The target is coatomer subunit zeta from Saponaria officinalis.

Target sequence: MAYRDLTPLVKNILLLDSEGKRVAVKYYSDDWGTHAAKLAYEKSVFTKTQKTNARTEAEITMFDNHIVIYKFVQDLHVFVTGGDDENELILDAVLQGFFDAVTLLLRNKVDKSEAL

Starting nanobody, numbered sequentially along the chain: EVQLVESGGGQVETGGSLRLSCQASGSIDIGTMEAWFRQRPGKEREFVATITGALGFITYGSSVKGRFTISRDNAKSTVYLQMNSLKPEDTAVYYCYAKQGDEPSWGQGTQVTVSS

Backbone model:
């Protein structure tokens, strides 16, 4: 029996720092065929979203035929990208799971075990 | 509400292996984040590994990276922790954790003891 793959719903997941640089990225679609195209997308998404208040609730924006759902914690900016025709509630659920993992990592990886 | 039950703990010699299981009583959805934590004697509970919903984004704590592997079987609603190359400092109570939306859940813990 084949496992049902939800990868077509999500085109990428990005974790960027407060300067817009990569912390972790994963691309699931060929929409960004080169490394340069991926970096350009990341810069554009960061520039468009960096001044929004995405700390209490996730925010949604439309960008180049894509839906981008995002949320911030500390200096990290967390993004999930889907196609412009995707179900926003499904993308929000994906974001929430990833955001919770990032938040947990911050509280445990950036914590005392890395400082002295 | 999700209930979590760990199993697979026990005693093993240094360099040995154990596989922990965490079975959830409810459905795991794409918005769920699951993790393993441990509490070593005299220490605070610390992060071991995490895996996100259907996309399976995985991260490890620095002390276990390369030795432990987290995985999930969606059909059985079960998350595993394969622990290889065990050291005495891995002796701890291991806890399964899941967060779905705003609802965190903890298992009761399973003891792992690594003898010299």
């Amino acid at each position: 029996m084949a496992y049902r793959d939800l990868t077509p719903l999500v085109k990428n997941i990005l974790l960027l720092d407060s300067e817009g640089k990569r912390v972790a990225v994963k691309y699931y679609s060929d929409d960004w065929g080169t490394h340069a195209a991926k970096l350009a997308y990341e810069k554009s998404v960061f520039t468009k979203t960096q001044k929004t208040n995405a700390r209490t609730e996730a925010e949604i924006t439309m960008f180049d035929n894509h839906i981008v759902i995002y949320k911030f914690v500390q200096d990290l900016h967390v993004f999930v990208t889907g196609g412009d025709d995707e179900n926003e509630l499904i993308l929000d659920a994906v974001l929430q799971g990833f955001f919770d993992a990032v938040t947990l990592l911050l509280r445990n990886k950036v914590d005392k075990s890395e400082a002295l | 509400e999700v209930q979590l039950v760990e199993s697979g703990g026990g005693q093993v010699e240094t360099g040995g292996s154990l596989r922990l299981s965490c079975q959830a009583s409810g459905s795991i959805d794409i918005g769920t984040m699951e993790a393993w934590f441990r509490q070593r004697p005299g220490k605070e509970r610390e992060f071991v590994a995490t895996i996100t919903g259907a996309l399976g984004f995985i991260t490890y704590g620095s002390s276990v990276k390369g030795r432990f592997t987290i995985s999930r079987d969606n059909a059985k609603s079960t998350v595993y922790l394969q622990m290889n190359s065990l050291k005495p400092e891995d002796t701890a109570v291991y806890y399964c954790y899941a967060k779905q939306g705003d609802e965190p859940s903890w298992g009761q813990g399973t003891q792992v003891t690594v003898s010299s």

All structures and binding outcomes here are computed, not measured.

After F57Y+K99R, the binder is predicted to hold the target far more loosely than the starting design does. Originally, binder Phe57 in CDR2 rests against target Lys26 and Phe98, while Lys99 in CDR3 forms a salt bridge with target Asp100. Both mutations are conservative, yet the variant cannot be placed reliably on the target, so the cause stays unclear.

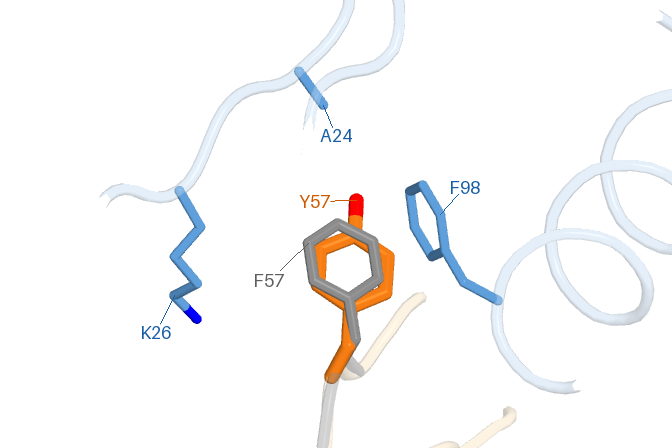
F57Y overlaid on the earlier pose near target Ala24, Lys26 and Phe98, with the old side chain gray, the new one orange and target residues blue. Dashes in these pictures mark polar contacts in a single prediction; the text follows the consensus of the predictions, so the two can differ.

Modelling Y97K+G101Y suggests much poorer binding. In CDR3, Tyr97 lies against target Leu104 and Gly101 grazes target Asp100. No dependable complex emerges, but a charge beside leucine or a ring in place of glycine could each be costly.

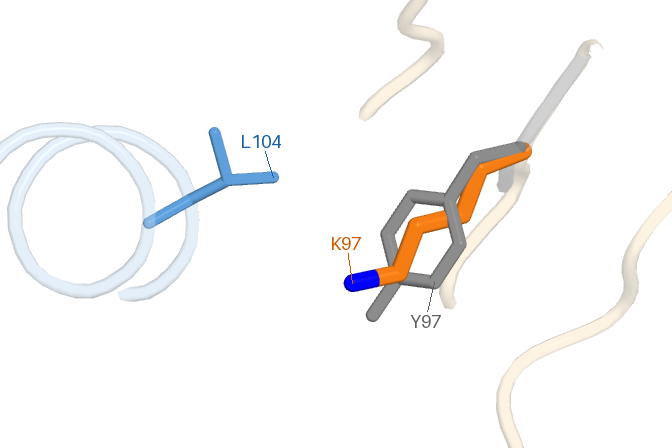
Y97K overlaid on the earlier pose, with target Leu104.

Variant T52Q+Y97G is predicted to be strongly affinity-lowering. Binder Thr52 in CDR2 lightly touches target Gly97, Phe98 and Ala101, where glutamine may be too long. Glycine also removes the binder ring that met target Leu104. With the variant's placement uncertain, either could be responsible.

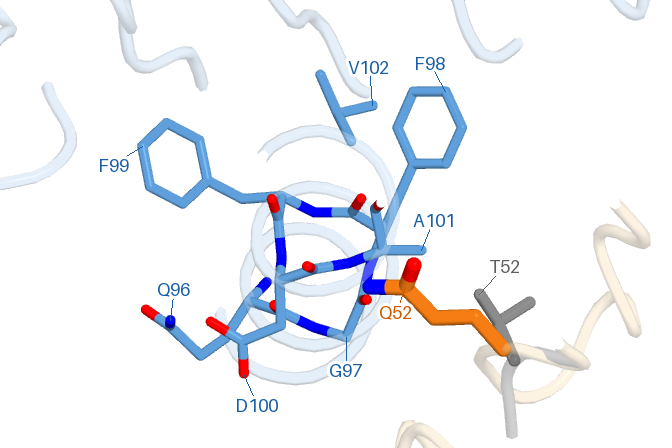
T52Q overlaid on the earlier pose, with target residues Gln96 through Val102.

I30T+G101S: a much worse binder, by prediction. Ile30 in CDR1 sits among target Leu6, Ile90 and Ala93, a nonpolar patch that may suit threonine less well. Serine adds a side chain near target Asp100, but no trustworthy structure shows its effect. The starting design remains the best so far.

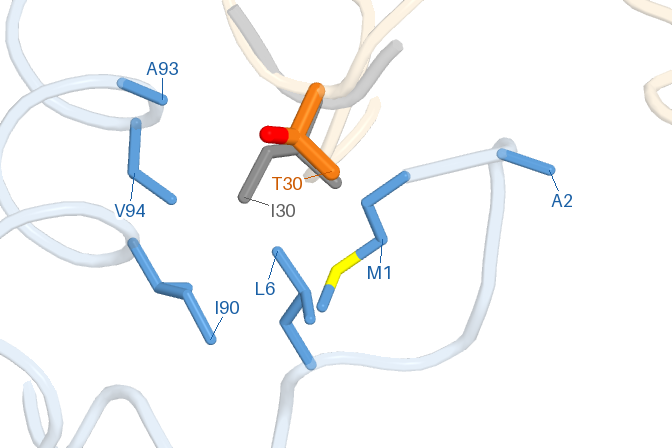
I30T with target residues including Leu6, Ile90, Ala93 and Val94.

With G53P+L55I+G56D+P104E, the binder's computed affinity rises. In CDR2, Leu55 lies against target Leu6, Val10 and Tyr28, whereas Ile55 meets Val10, Ile13 and Phe98 and makes a backbone hydrogen bond to Tyr28. Its branched shape may fit this hydrophobic patch better.

The other mutated positions start without steady contacts. Now binder Asp56 makes a backbone hydrogen bond to target Lys26, Pro53 brushes target Tyr3, and Glu104 in CDR3 brushes target Arg107. Binder Thr52 also settles on target Gly97, and Phe57 on target Ala101 and Leu105. No single mutation can take the credit, and all four carry forward as the best design so far.

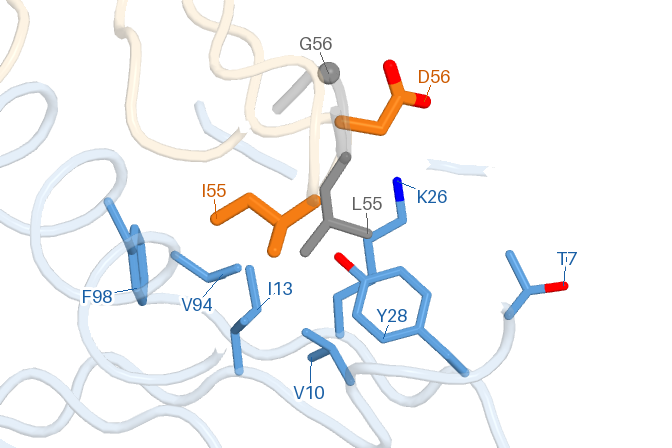
L55I+G56D with target residues including Val10, Ile13, Lys26, Tyr28 and Phe98.

After I30A+T52W, the binder is expected to grip far more loosely than the best design so far. In that design, binder Ile30 contacts target Val94 and Thr52 contacts target Gly97. Alanine gives up hydrophobic surface and tryptophan may crowd the target helix, though there is no reliable complex to confirm either.

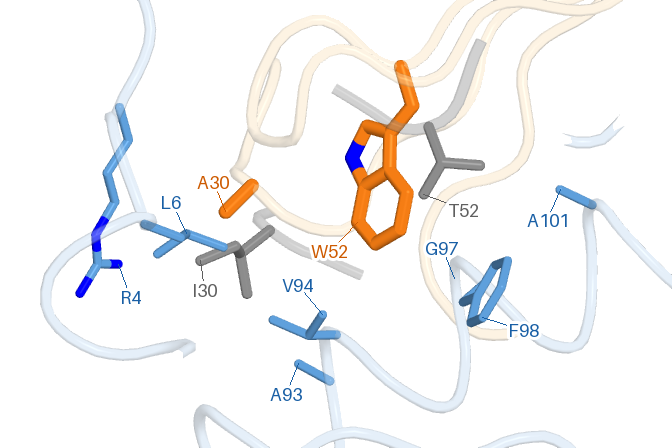
I30A+T52W with target residues including Leu6, Val94, Gly97 and Phe98.

Modelling D29S+Y97S suggests poorer binding. Binder Asp29 in CDR1 and Tyr97 lightly touch target Tyr3 and Leu104, respectively, and neither serine keeps a steady contact. Binder Phe47 also loses target Val110, and Phe57 loses target Leu105 and Ala115. Lightly engaged residues may therefore help position the rest of the interface.

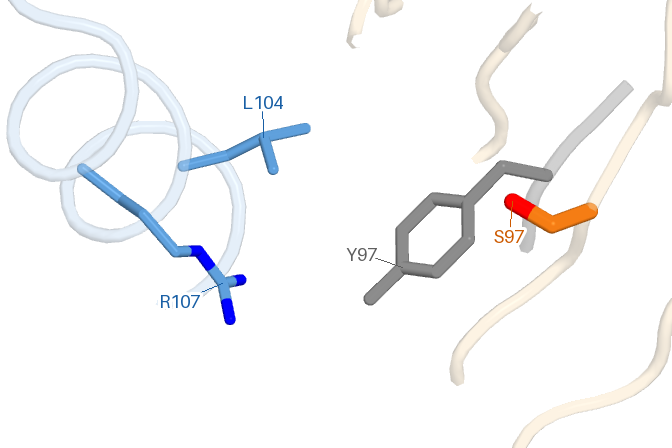
Y97S with target Leu104 and Arg107.

Variant G31N+D56Q is predicted to be affinity-preserving. Where Gly31 in CDR1 only skims the helix, Asn31 rests on target Ala93 and Gln96 and hydrogen-bonds to the latter. Binder Gln56 keeps the backbone bond to target Lys26, and Ala54 gains backbone bonds with target Leu6 and Thr7. However, binder Thr52 and Phe57 lose their packing on target Gly97 and Ala115, respectively. Gains and losses may cancel, and neither mutation is kept.

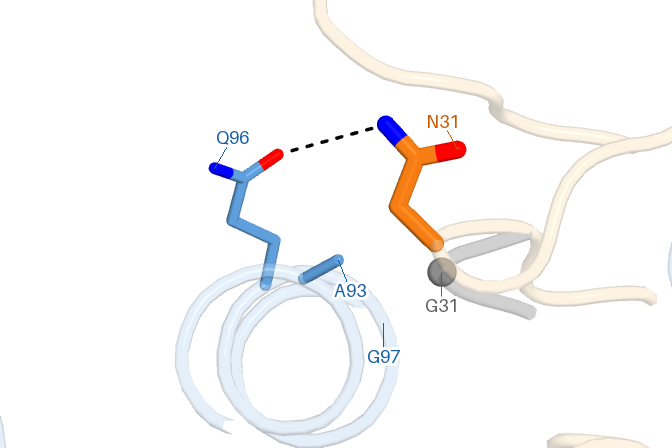
G31N with target Ala93, Gln96 and Gly97.

T52V+I55V+D56Q+K99D: a far worse binder in the calculation. Binder Val52 still covers target Gly97, but the shorter Val55 no longer reaches target Phe98, and Gln56 loses the backbone bond to target Lys26. Binder Asp99 replaces the salt bridge to target Asp100 with a like charge. Repulsion and a less well filled hydrophobic patch are both plausible causes.

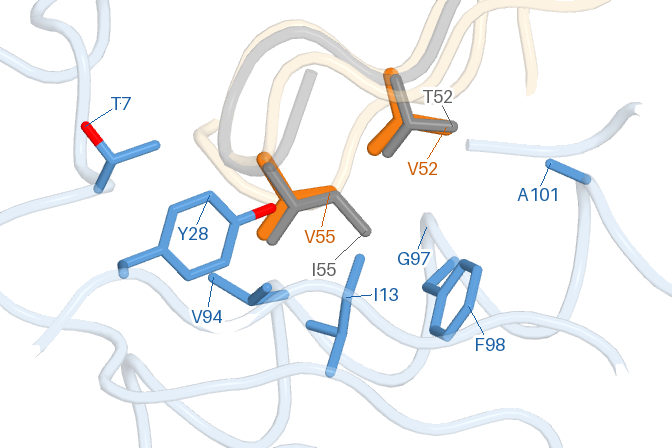
T52V+I55V with target residues including Ile13, Tyr28, Gly97 and Phe98.

With I30V+T52Y+I55M+T59Y, predicted affinity falls. Binder residue 30 moves from target Val94 to Met1 and Leu6. Binder Tyr52 adds packing on target Phe98 and a hydrogen bond to the Val94 backbone. In CDR2, Tyr59 keeps threonine's contacts with target Leu105 and Ala115, reaches Glu114 and Leu116, and bonds to the backbone there. Binder Met55, however, loses target Phe98 and the backbone bond to Tyr28. That loss, or the cost of accommodating large rings, may outweigh the new contacts.

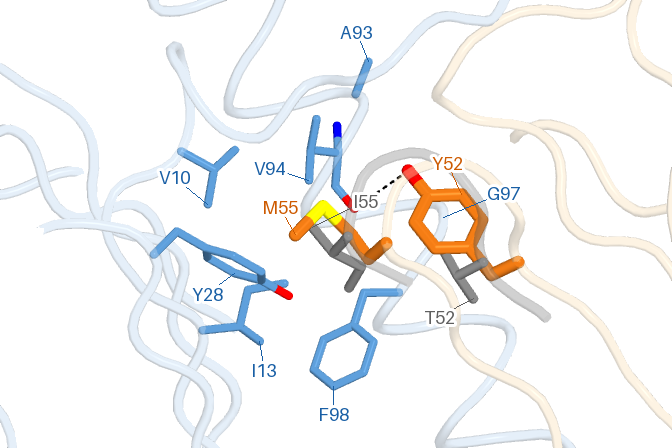
T52Y+I55M with target residues including Val10, Ile13, Tyr28, Val94 and Phe98.

After D29S+M33P+T52V+P53A, the modelled binder holds on about as tightly as the best design so far. Met33 in CDR1 covers target Asp100, Ala101 and Leu104, and proline trades Leu104 for Gly97. Binder Ser29 and Ala53 give up faint contacts with target Tyr3, Val52 only skims the helix, and Ile55 loses target Val10. New interactions, including a salt bridge from binder Glu104 to target Arg107, may compensate. The variant is not carried forward.

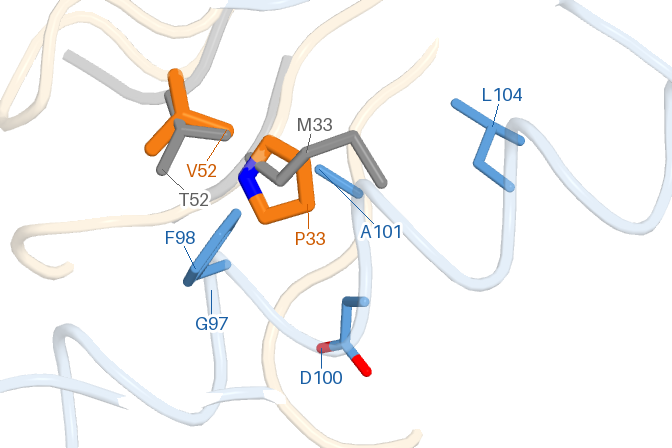
M33P+T52V with target Gly97, Phe98, Asp100, Ala101 and Leu104.

Modelling M33P+D56V suggests poorer binding. Binder Pro33 makes the same trade as before, while Val56 loses aspartate's backbone bond to target Lys26. Since the previous variant tolerates proline, suspicion falls on valine, although the other differences between the two prevent a firm conclusion.

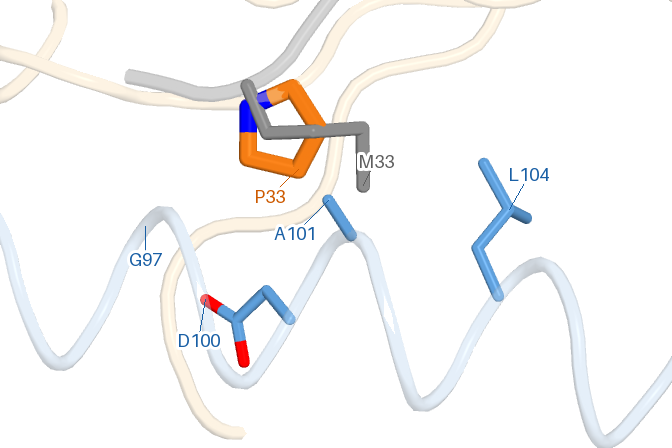
M33P with target Gly97, Asp100, Ala101 and Leu104.

Variant T59V+G101N is predicted to be affinity-enhancing. Binder Val59 touches target Leu105 and Ala115 just as threonine does, but a methyl in place of the hydroxyl may better suit these nonpolar partners. Binder Asn101 drops glycine's faint contact with target Asp100. Elsewhere, framework Phe37 gains target Asn108, and binder Glu104 forms a salt bridge with target Arg107. The mutations' effects cannot be separated, and both join the best design so far.

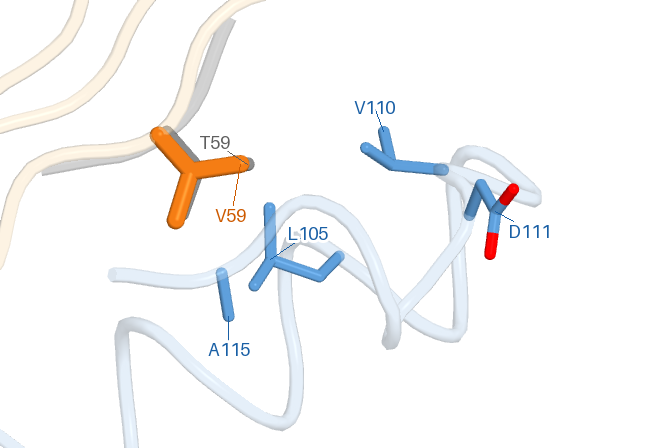
T59V with target Leu105, Val110, Asp111 and Ala115.

T32N+A35M+I55L+D102L: a much worse binder, as computed. In CDR1, Thr32 and Ala35 graze target Gly97 and Leu104, so larger replacements may not fit. Leucine reverses the earlier mutation at binder position 55, possibly disturbing the contact with target Ile13 and Phe98. Removing binder Asp102 should ease repulsion from target Asp100, yet does not rescue the variant. Without a reliable structure, these explanations remain tentative.

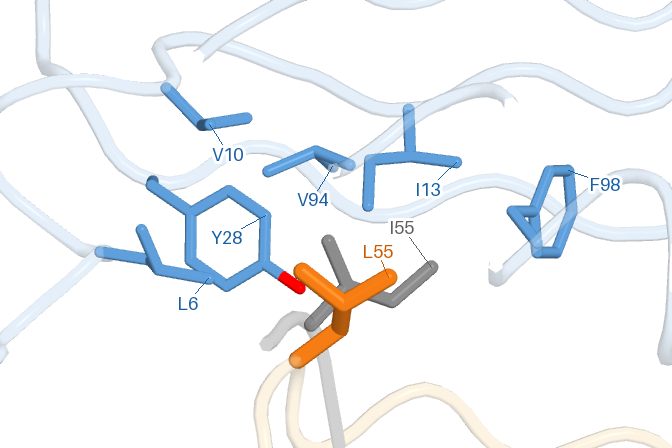
I55L with target Leu6, Val10, Ile13, Tyr28, Val94 and Phe98.

With G31W+T52V, the binder's predicted affinity rises. Binder Gly31 only skims target Ala93, Gln96 and Gly97, whereas Trp31 lies across Leu6, Ala93 and Val94. Binder Val52 keeps threonine's contact with target Gly97. A broad ring covering nonpolar surface is a likely explanation, although valine may contribute too. Both mutations enter the best design so far.

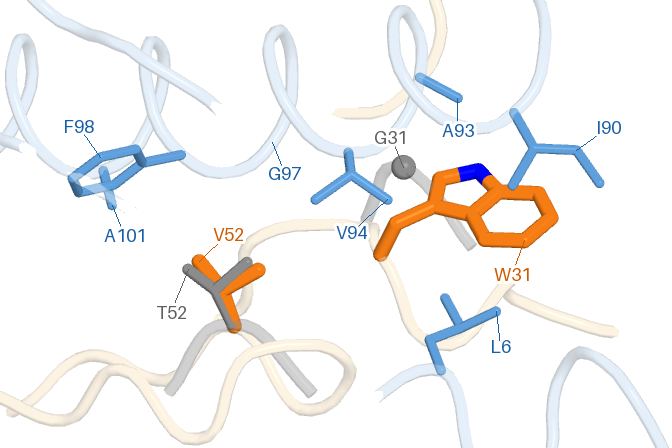
G31W+T52V with target residues including Leu6, Ala93, Val94 and Gly97.

After I30L+I55K, the binder is expected to hold on far more loosely than the best design so far. Binder Ile30 now rests on target Tyr3, Arg4 and Leu6, but leucine merely brushes Thr7. Binder Lys55 leaves target Val10, Ile13 and Phe98 and only grazes Tyr28, consistent with the cost of placing a charge in a hydrophobic patch. A salt bridge that binder Asp56 has formed with target Lys26 also disappears.

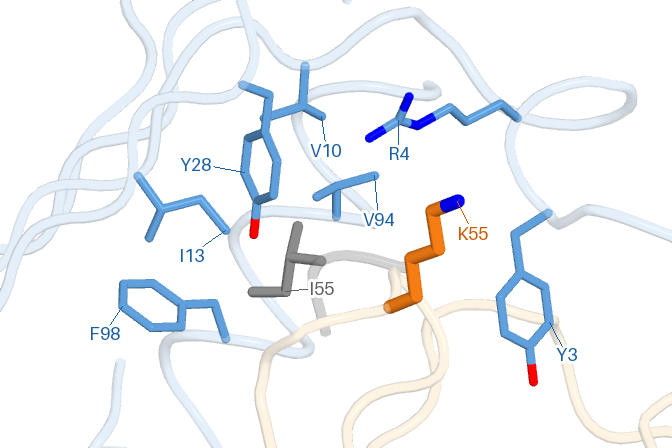
I55K with target residues including Val10, Ile13, Tyr28 and Phe98.

Modelling W31L+M33H suggests much poorer binding. Binder Leu31 meets target Tyr3 instead of the patch that tryptophan covers, and His33 keeps target Asp100 but loses Ala101 and Leu104. The whole binder shifts, pulling framework Phe37 off target Leu104 and Phe47 off target Leu105 and Val110. The tryptophan, the methionine or both may help set its orientation.

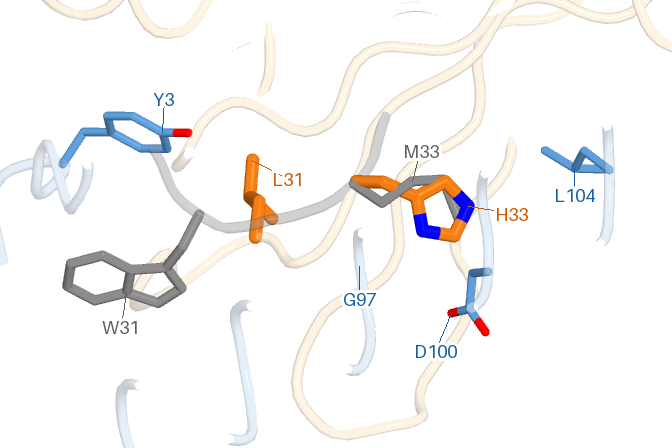
W31L+M33H with target Tyr3, Gly97, Asp100 and Leu104, the earlier binder overlaid on the new pose.

Variant V52Q+V59W is predicted to be strongly affinity-lowering. Binder Gln52 stays on target Gly97 and adds a hydrogen bond to the Val94 backbone. Binder Trp59 keeps target Leu105 and Ala115, reaches Lys112 and bonds to the Asp111 backbone. These contacts do not explain the drop, though the larger side chains may introduce strain.

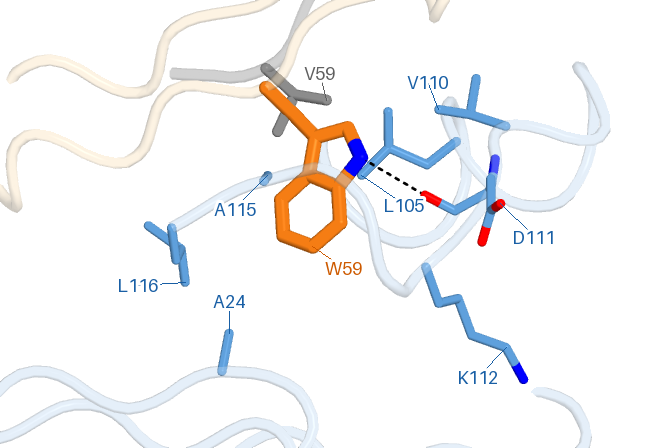
V59W with target residues including Leu105, Asp111, Lys112 and Ala115.

The best design overall carries G31W+T52V+G53P+L55I+G56D+T59V+G101N+P104E. Its interface is modelled with confidence, and it is predicted to bind far better than the starting nanobody.

Final sequence: EVQLVESGGGQVETGGSLRLSCQASGSIDIWTMEAWFRQRPGKEREFVATIVPAIDFIVYGSSVKGRFTISRDNAKSTVYLQMNSLKPEDTAVYYCYAKQNDEESWGQGTQVTVSS

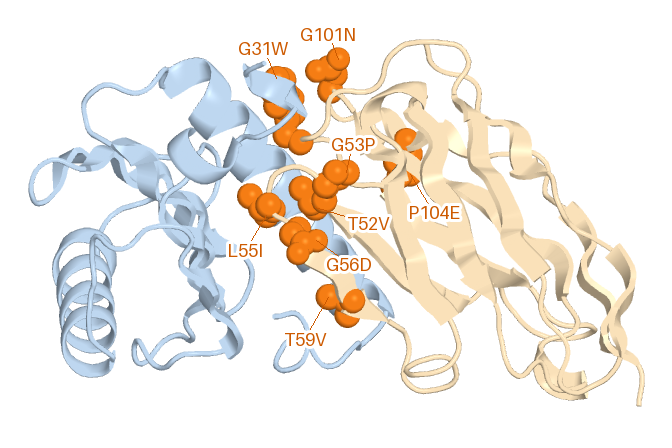
The final complex, with the target pale blue, the binder pale orange and side chains that differ from the start as orange spheres.

Against this target, the predictions favor closely fitted hydrophobic side chains. In CDR1, Ile30 and Trp31 cover the surface around target Leu6, with the tryptophan reaching Ala93 and Val94, while binder Met33 lies on target Ala101 and Leu104. In CDR2, Ile55 fills the patch formed by target Val10, Ile13 and Phe98, and Phe57 stretches from target Phe98 to Leu116. Compact valines suit binder positions 52 and 59, and framework Phe37 and Phe47 cover target Leu104 and Asn108. Complementary charges complete the modelled interface: binder Asp56 with target Lys26, Lys65 with target Glu114, Lys99 with target Asp100, and Glu104 with target Arg107.

The predictions disfavor variants with long or bulky side chains at binder positions 52 and 59, a positive charge at 55, a negative charge at 99, or replacements for Ile30 and Tyr97. Because the mutations come in groups, these preferences are inferences. Extra contacts alone do not ensure better computed binding, so a new side chain is most promising when it matches the local shape and polarity and leaves the existing packing intact.